# Reading a minibinder's interface with a bacterial cupin

How can a small protein cover a surface that mixes greasy and aromatic side chains with charged groups and exposed backbone? Burying the first kind is usually favorable, while polar groups stripped of water need new partners. That is the problem posed by this site on a Pseudomonas (S)-ureidoglycine aminohydrolase cupin domain-containing protein. All structures and binding outcomes here are computed, not measured.

Target sequence: MRKSAPNFAPRYTFTSPTPVGQPLGEPVALTRTAAHRPLADGNGVTGIWECTPGRFRRQVEQAEYSYIVSGEGRFTPDEGQAVEFRAGDALYFAAATQGTWDIRQTVRKTYLIFD

Starting binder: EKDVNLENRPRFKQSVPNEVISLKEMIFIFKVVLEQAKELLKNSQEQLKEFKAYGSESEFPEEFKQLKKLIKNAKMAIKQLENWIKEFEKELKQ

Here is the predicted structure of the unmutated complex.
């Protein structure tokens, strides 16, 4: 039996992991965020998002710009072509984009969400 | 003001084709995400230092491996974002 890893995660920057709000089967992805703060110009928020493998509905209604630091997956908008992504990719979501995340390897991304 | 067609940039992917964003807007966006990548790197490096200080590498080799991979990827992300910002700023002055 493997011992649990010591809790060396940067506890100052990440929330406790929680299940995604609308999972689509198993495994149920867990998310946590860090460094969430308003933009200097007051027109949105930015942060770091981590998500473990799973399929689930995107819950953000605002436009989003994100950079994938690690991990991989697919986003399938309800209307349009699926987007495969991996570390090194930047993603843009227009406001009100609905769709499905399929995270295959734990993702860490920076995000900017405009109000 | 010059615009950027997102479909023509390598590794920039979008849920809607043919979106056009100004160079000024792209510079602002990449600067925001760059600062978050730097935060991620800083915190990950602090975690690595603590991991080594407790001698946990041999007991948790997969966790150590994933942390090193994250640090490597964060460093590459910072370099890539800085290069893109530099190129966009140069293009804006033309």
């Amino acid at each position: 039996m493997r011992k649990s890893a010591p809790n060396f995660a940067p506890r100052y920057t990440f929330t406790s992991p929680t299940p995604v709000g609308q999972p689509l089967g198993e495994p149920v992805a867990l998310t946590r965020t860090a460094a969430h703060r308003p933009l200097a110009d007051g027109n949105g928020v930015t942060g770091i998002w981590e998500c473990t493998p799973g399929r689930f509905r995107r819950q953000v209604e605002q436009a989003e710009y994100s950079y994938i630091v690690s991990g991989e997956g697919r986003f399938t908008p309800d209307e349009g072509q699926a987007v495969e992504f991996r570390a090194g990719d930047a993603l843009y979501f227009a406001a009100a984009t609905q769709g499905t995340w399929d995270i295959r390897q734990t993702v860490r991304k920076t995000y900017l969400i405009f109000d | 003001e010059k615009d950027v067609n997102l479909e023509n940039r390598p590794r920039f992917k979008q849920s809607v084709p043919n979106e056009v964003i100004s160079l000024k807007e792209m510079i602002f966006i990449f600067k925001v995400v760059l600062e978050q990548a730097k935060e991620l790197l800083k915190n990950s490096q602090e975690q690595l230092k603590e991991f080594k200080a407790y001698g946990s590498e041999s007991e948790f080799p997969e966790e150590f491996k994933q942390l090193k991979k994250l640090i490597k990827n964060a460093k590459m992300a910072i370099k890539q974002l800085e290069n893109w910002i530099k190129e966009f700023e140069k293009e804006l002055k033309q």

The 94-residue binder pairs a short strand with the target's backbone at A90 and Y92 and lays two helices across its sheet. It serves as the first running best.

## 1. W84Y

Binder W84, in helix 2, rests against target Y67. Does W84Y help or damage the interface?

Prediction: Binding likely suffers. No reliable pose emerges, but the smaller tyrosine ring may cover Y67 less well than tryptophan does.

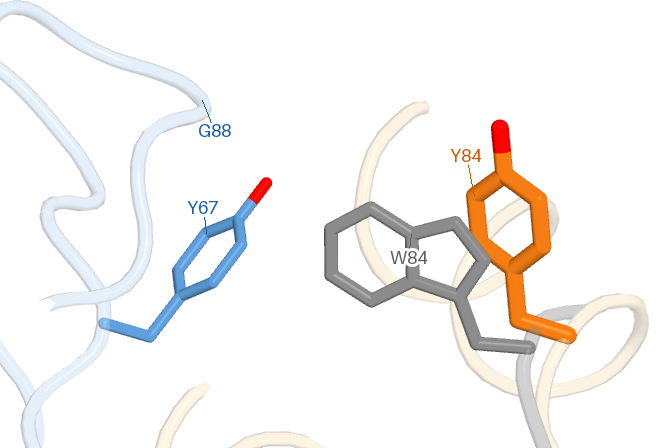
W84Y is laid onto the earlier pose near target Y67 and G88, with the old side chain gray, the new one orange and target residues blue. These views use one predicted model apiece and draw its polar contacts as dashes; only those that persist from model to model count as bonds in the text.

## 2. F28I and L70I

Binder F28 in helix 1 touches target L39, and L70 in helix 2 touches target R108. With isoleucine at both positions, is binding tighter, looser or the same?

Prediction: Looser. The new contacts are uncertain. Isoleucine branches close to the backbone and may fit these helical sites poorly, though neither replacement can be blamed alone.

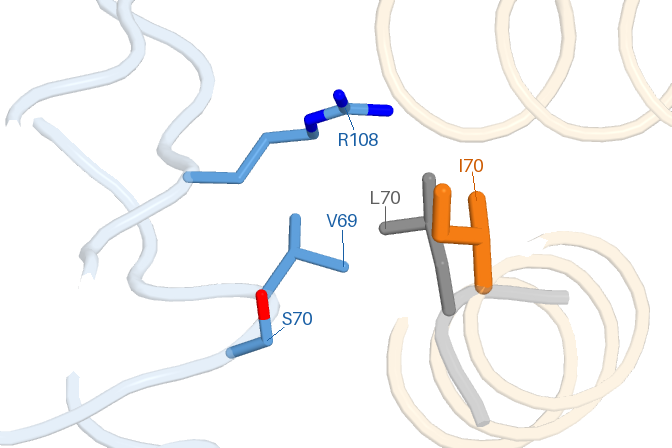
L70I is shown with target V69, S70 and R108.

## 3. E35H

Binder E35, in helix 1, has no steady target contact. Does E35H give the target a stronger partner than the running best?

Prediction: No, a weaker one. The design cannot be placed with confidence. Losing a negative charge near target R37 might matter, but no direct contact explains the result.

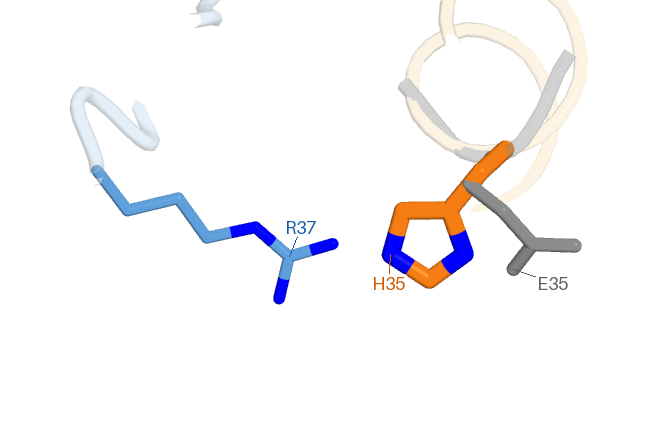
E35H is shown with target R37.

## 4. E25D

Binder E25, also in helix 1, makes no lasting contact with the target. What, if anything, should E25D do to binding strength?

Prediction: Probably weaken it. There is no dependable pose to explain why. Aspartate keeps the charge but generally favors helices less, which may unsettle this one.

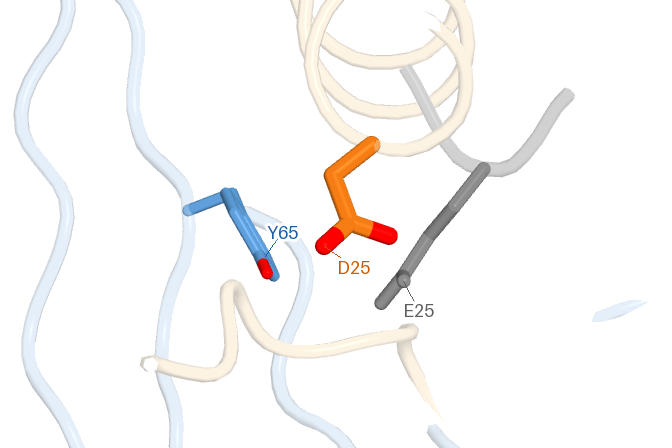
E25D is laid onto the earlier pose beside target Y65.

## 5. I29M and V33I

In helix 1, binder I29 lies against target Y65, L112 and F114, and V33 against target T110. Does the design with I29M and V33I bind more tightly or more loosely?

Prediction: More tightly, and it becomes the running best. M29 keeps Y65 and L112, while I33 shifts to target Y65, S66 and Y67. Binder S15 and E19 gain contacts with target F75 and A94, respectively. Flexible methionine and larger isoleucine may together fit the sheet better.

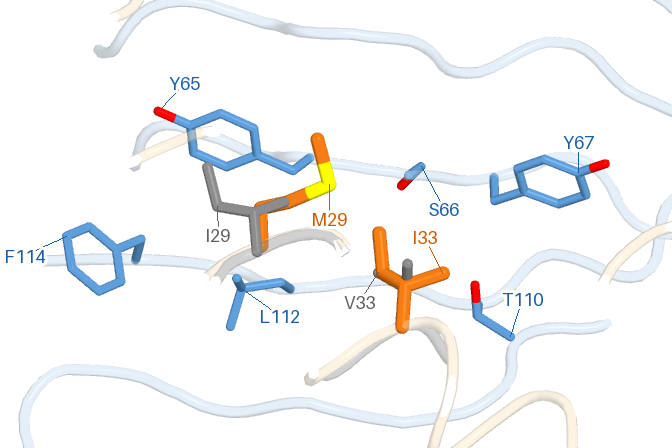
I29M and V33I are shown with target Y65, S66, Y67, T110, L112 and F114.

## 6. Q36Y and F60Y

Binder Q36, in helix 1, hydrogen-bonds to target T46 and the A35 backbone while touching G47, I48 and T110. Binder loop residue F60 covers target S4, A5 and P6. Do Q36Y and F60Y benefit or harm the interface?

Prediction: Binding likely suffers greatly, and no trustworthy pose remains. A rigid ring probably cannot reproduce glutamine's snug hydrogen bonding, although F60Y may contribute.

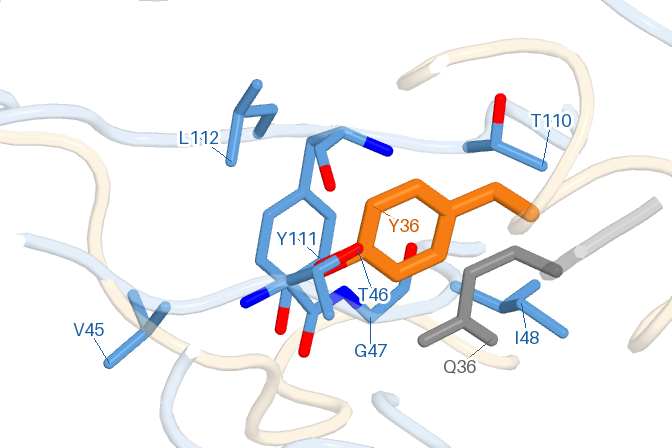
Q36Y is laid onto the earlier pose near target T46, G47, I48 and T110.

## 7. Q36Y and A74W

Binder Q36 bonds to target A35 and T46, while A74 in helix 2 only grazes target V69. What is the verdict on Q36Y with A74W: tighter, looser or the same?

Prediction: Much looser, with the pose unresolved. Both replacements add bulk, so either could hold the helices away from the sheet.

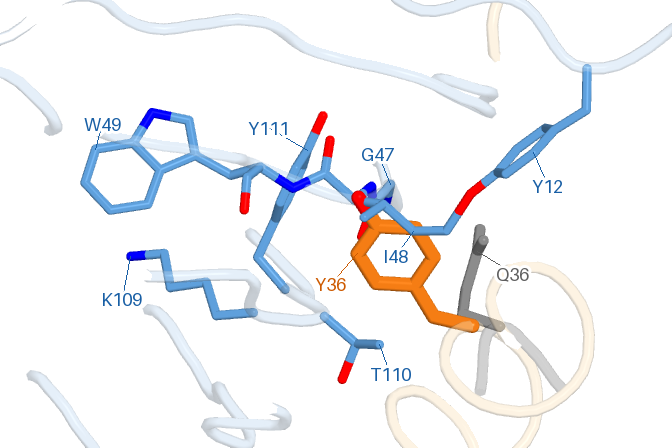
Q36Y is laid onto the earlier pose near target Y12, I48, W49 and T110.

## 8. Q14Y and L81F

Binder strand residue Q14 brushes target V83 and Y92, and L81 in helix 2 meets target Y67. Do Q14Y and L81F make a stronger partner?

Prediction: No, a far weaker one. No reliable contacts can be read. Phenylalanine might crowd Y67, or tyrosine might disturb the strand pairing.

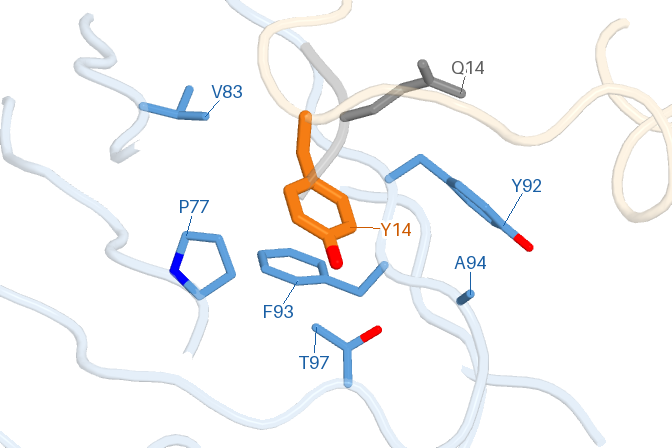
Q14Y is shown with target P77, V83, Y92 and F93.

## 9. A74W

Binder A74 makes only glancing contact with target V69. What should A74W alone do to binding?

Prediction: Probably weaken it sharply. The complex has no convincing pose, perhaps because tryptophan cannot fit where a methyl group sits. This replacement is harmful even without Q36Y, so design 7 says little about position 36.

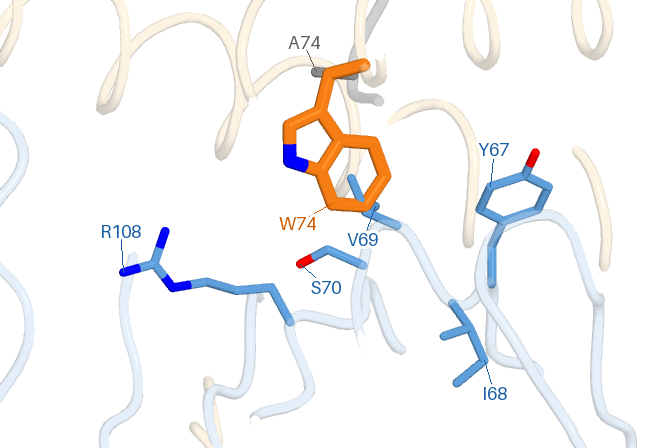
A74W is laid onto the earlier pose near target Y67, V69 and R108.

## 10. L70D

Binder L70, in helix 2, leans on target R108. Does the L70D design bind more tightly or more loosely than the running best?

Prediction: Far more tightly, and L70D is carried forward. D70 forms a salt bridge with R108, whose charge probably suits a carboxylate better than leucine or isoleucine. Binder L40 also reaches R108, and binder E39 pairs with target R11, though binder K42 brings a like charge near that arginine. Contacts of binder I33 with target Y67 and binder Q36 with target I48 are lost.

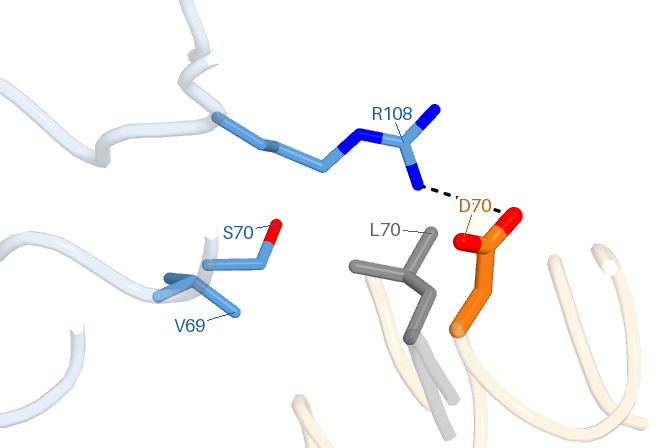
L70D is shown with target V69, S70 and R108.

## 11. F12Y and E50D

Binder strand residue F12 sits on target A90, and E50 in helix 1 touches target F8. Do F12Y and E50D improve or impair the interface?

Prediction: Binding likely suffers. Both contacts persist, and binder Y12 also reaches target Y92. Binder Q80 gains a hydrogen bond to the target's G88 backbone, while binder K42 stops packing against target R11. These changes do not clearly explain the decline.

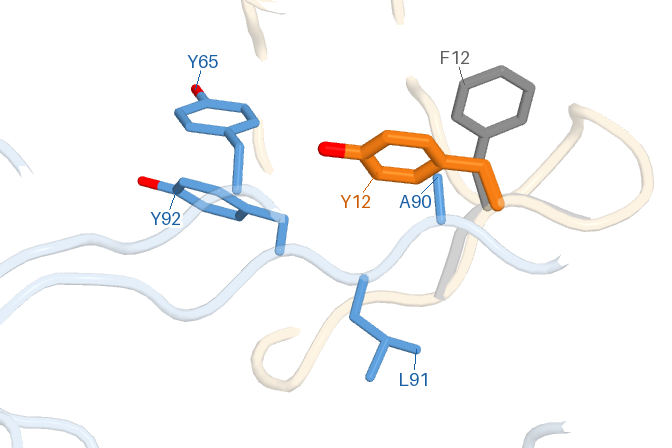
F12Y is shown with target Y65, A90, L91 and Y92.

## 12. E63N

Binder E63, in helix 2, contacts target A5. Is binding with E63N tighter, looser or the same?

Prediction: About the same, so the running best stands. N63 still touches A5, and binder Q80 bonds to the target's G88 backbone. Contact with alanine presumably needs no charge.

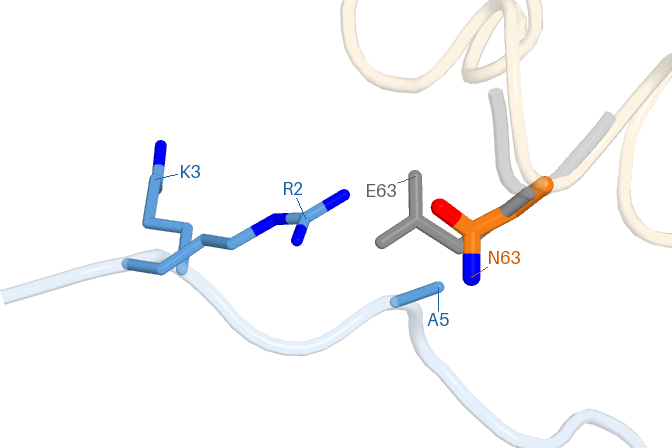
E63N is shown with target R2, K3 and A5.

## 13. E63K

E63K reverses the charge of that same binder residue beside target A5. Does the target get a stronger partner?

Prediction: No, a roughly equivalent one, and E63 stays. K63 has no steady contact, while the bond from binder Q80 to target G88 appears again. Position 63 seems to contribute little.

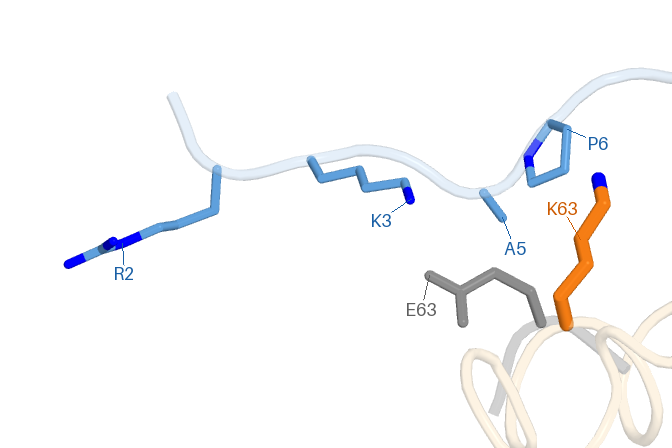
E63K is shown with target R2, K3, A5 and P6.

## 14. F30N

Binder F30, in helix 1, presses against target A90. What effect, if any, should F30N have on binding?

Prediction: Probably strengthen it, and this design becomes the running best. N30 touches target Y65 and hydrogen-bonds to it. Binder I33 trades target S66 for Y67, T110 and Y111, while binder I21 leaves Y65. The small amide may both satisfy the tyrosine hydroxyl and let the helix settle.

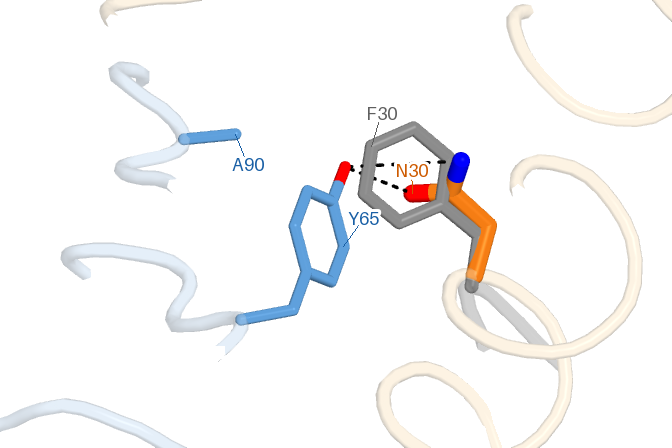
F30N is shown with target Y65 and A90.

## 15. E25R and E46I

In helix 1, binder E25 now skims target F114, and E46 forms a salt bridge with target R11. Does the design with E25R and E46I bind more tightly or more loosely?

Prediction: Neither; it binds about as well and is not kept. R25 rests on F114, and I46 touches target A9 and R11 without the bridge. New packing may offset the lost pairing, or that pairing may matter little.

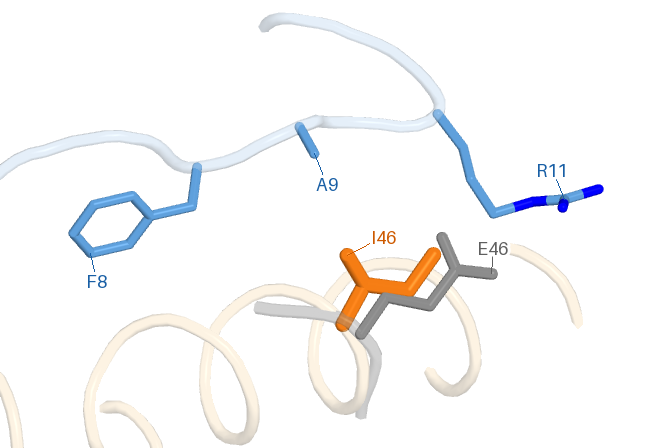
E46I is shown with target F8, A9 and R11.

## 16. R11V and Q36K

The binder's own R11, in a loop near target R86, forms a salt bridge with target D89 and a backbone hydrogen bond with A90. Binder Q36 bonds to target A35 and T46. Do R11V and Q36K help or hurt the interface?

Prediction: Binding likely suffers badly. V11 scarcely reaches D89 and A90. K36 keeps the A35 bond but loses the one to T46 and sits near positively charged target R37. Binder E39, K42 and N43 also lose interactions with target R11. Lost polar pairings and charge repulsion are plausible causes, but the replacements' effects cannot be separated.

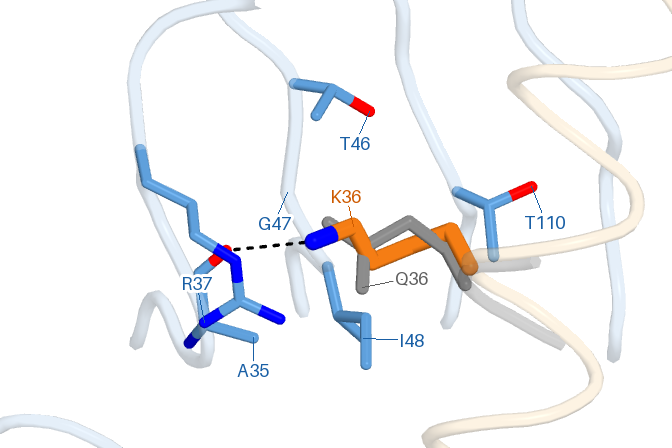
Q36K is shown with target A35, R37, T46 and T110.

## What this target wants

The best design overall carries I29M, F30N, V33I and L70D, and is predicted to bind far better than the start.

Its sequence: EKDVNLENRPRFKQSVPNEVISLKEMIFMNKVILEQAKELLKNSQEQLKEFKAYGSESEFPEEFKQLKKDIKNAKMAIKQLENWIKEFEKELKQ

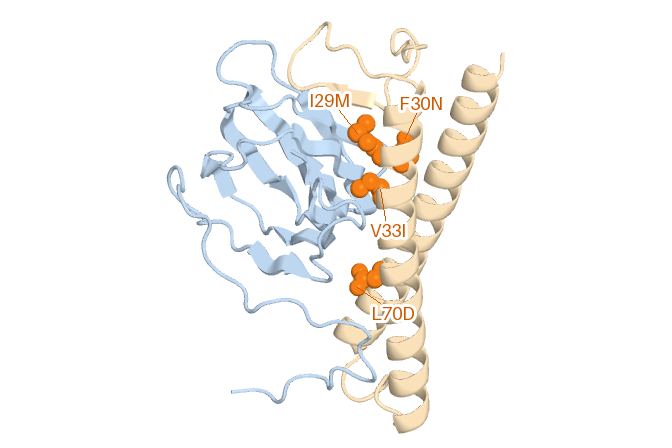
The whole final complex is shown with the target pale blue, the binder pale orange and side chains that differ from the start as orange spheres.

The predictions favor nonpolar packing combined with well-matched polar partners. Single replacements give the clearest support for aspartate at binder position 70, facing target R108, and asparagine at 30, facing target Y65. Binder M29 and I33, favored as a pair, cover the sheet around Y65, while tryptophan is preferred to tyrosine at 84, beside target Y67.

They also favor keeping binder Q36 for its hydrogen bonds and the binder's segment from R11 to S15 for its backbone pairing, although that evidence comes from paired replacements. Binder position 63 tolerates a neutral or reversed charge.

The predictions disfavor tryptophan's bulk at binder position 74, aspartate at 25 and histidine at 35. Every design that introduces a new aromatic side chain fares worse, so a ring alone is no guarantee of a better fit here.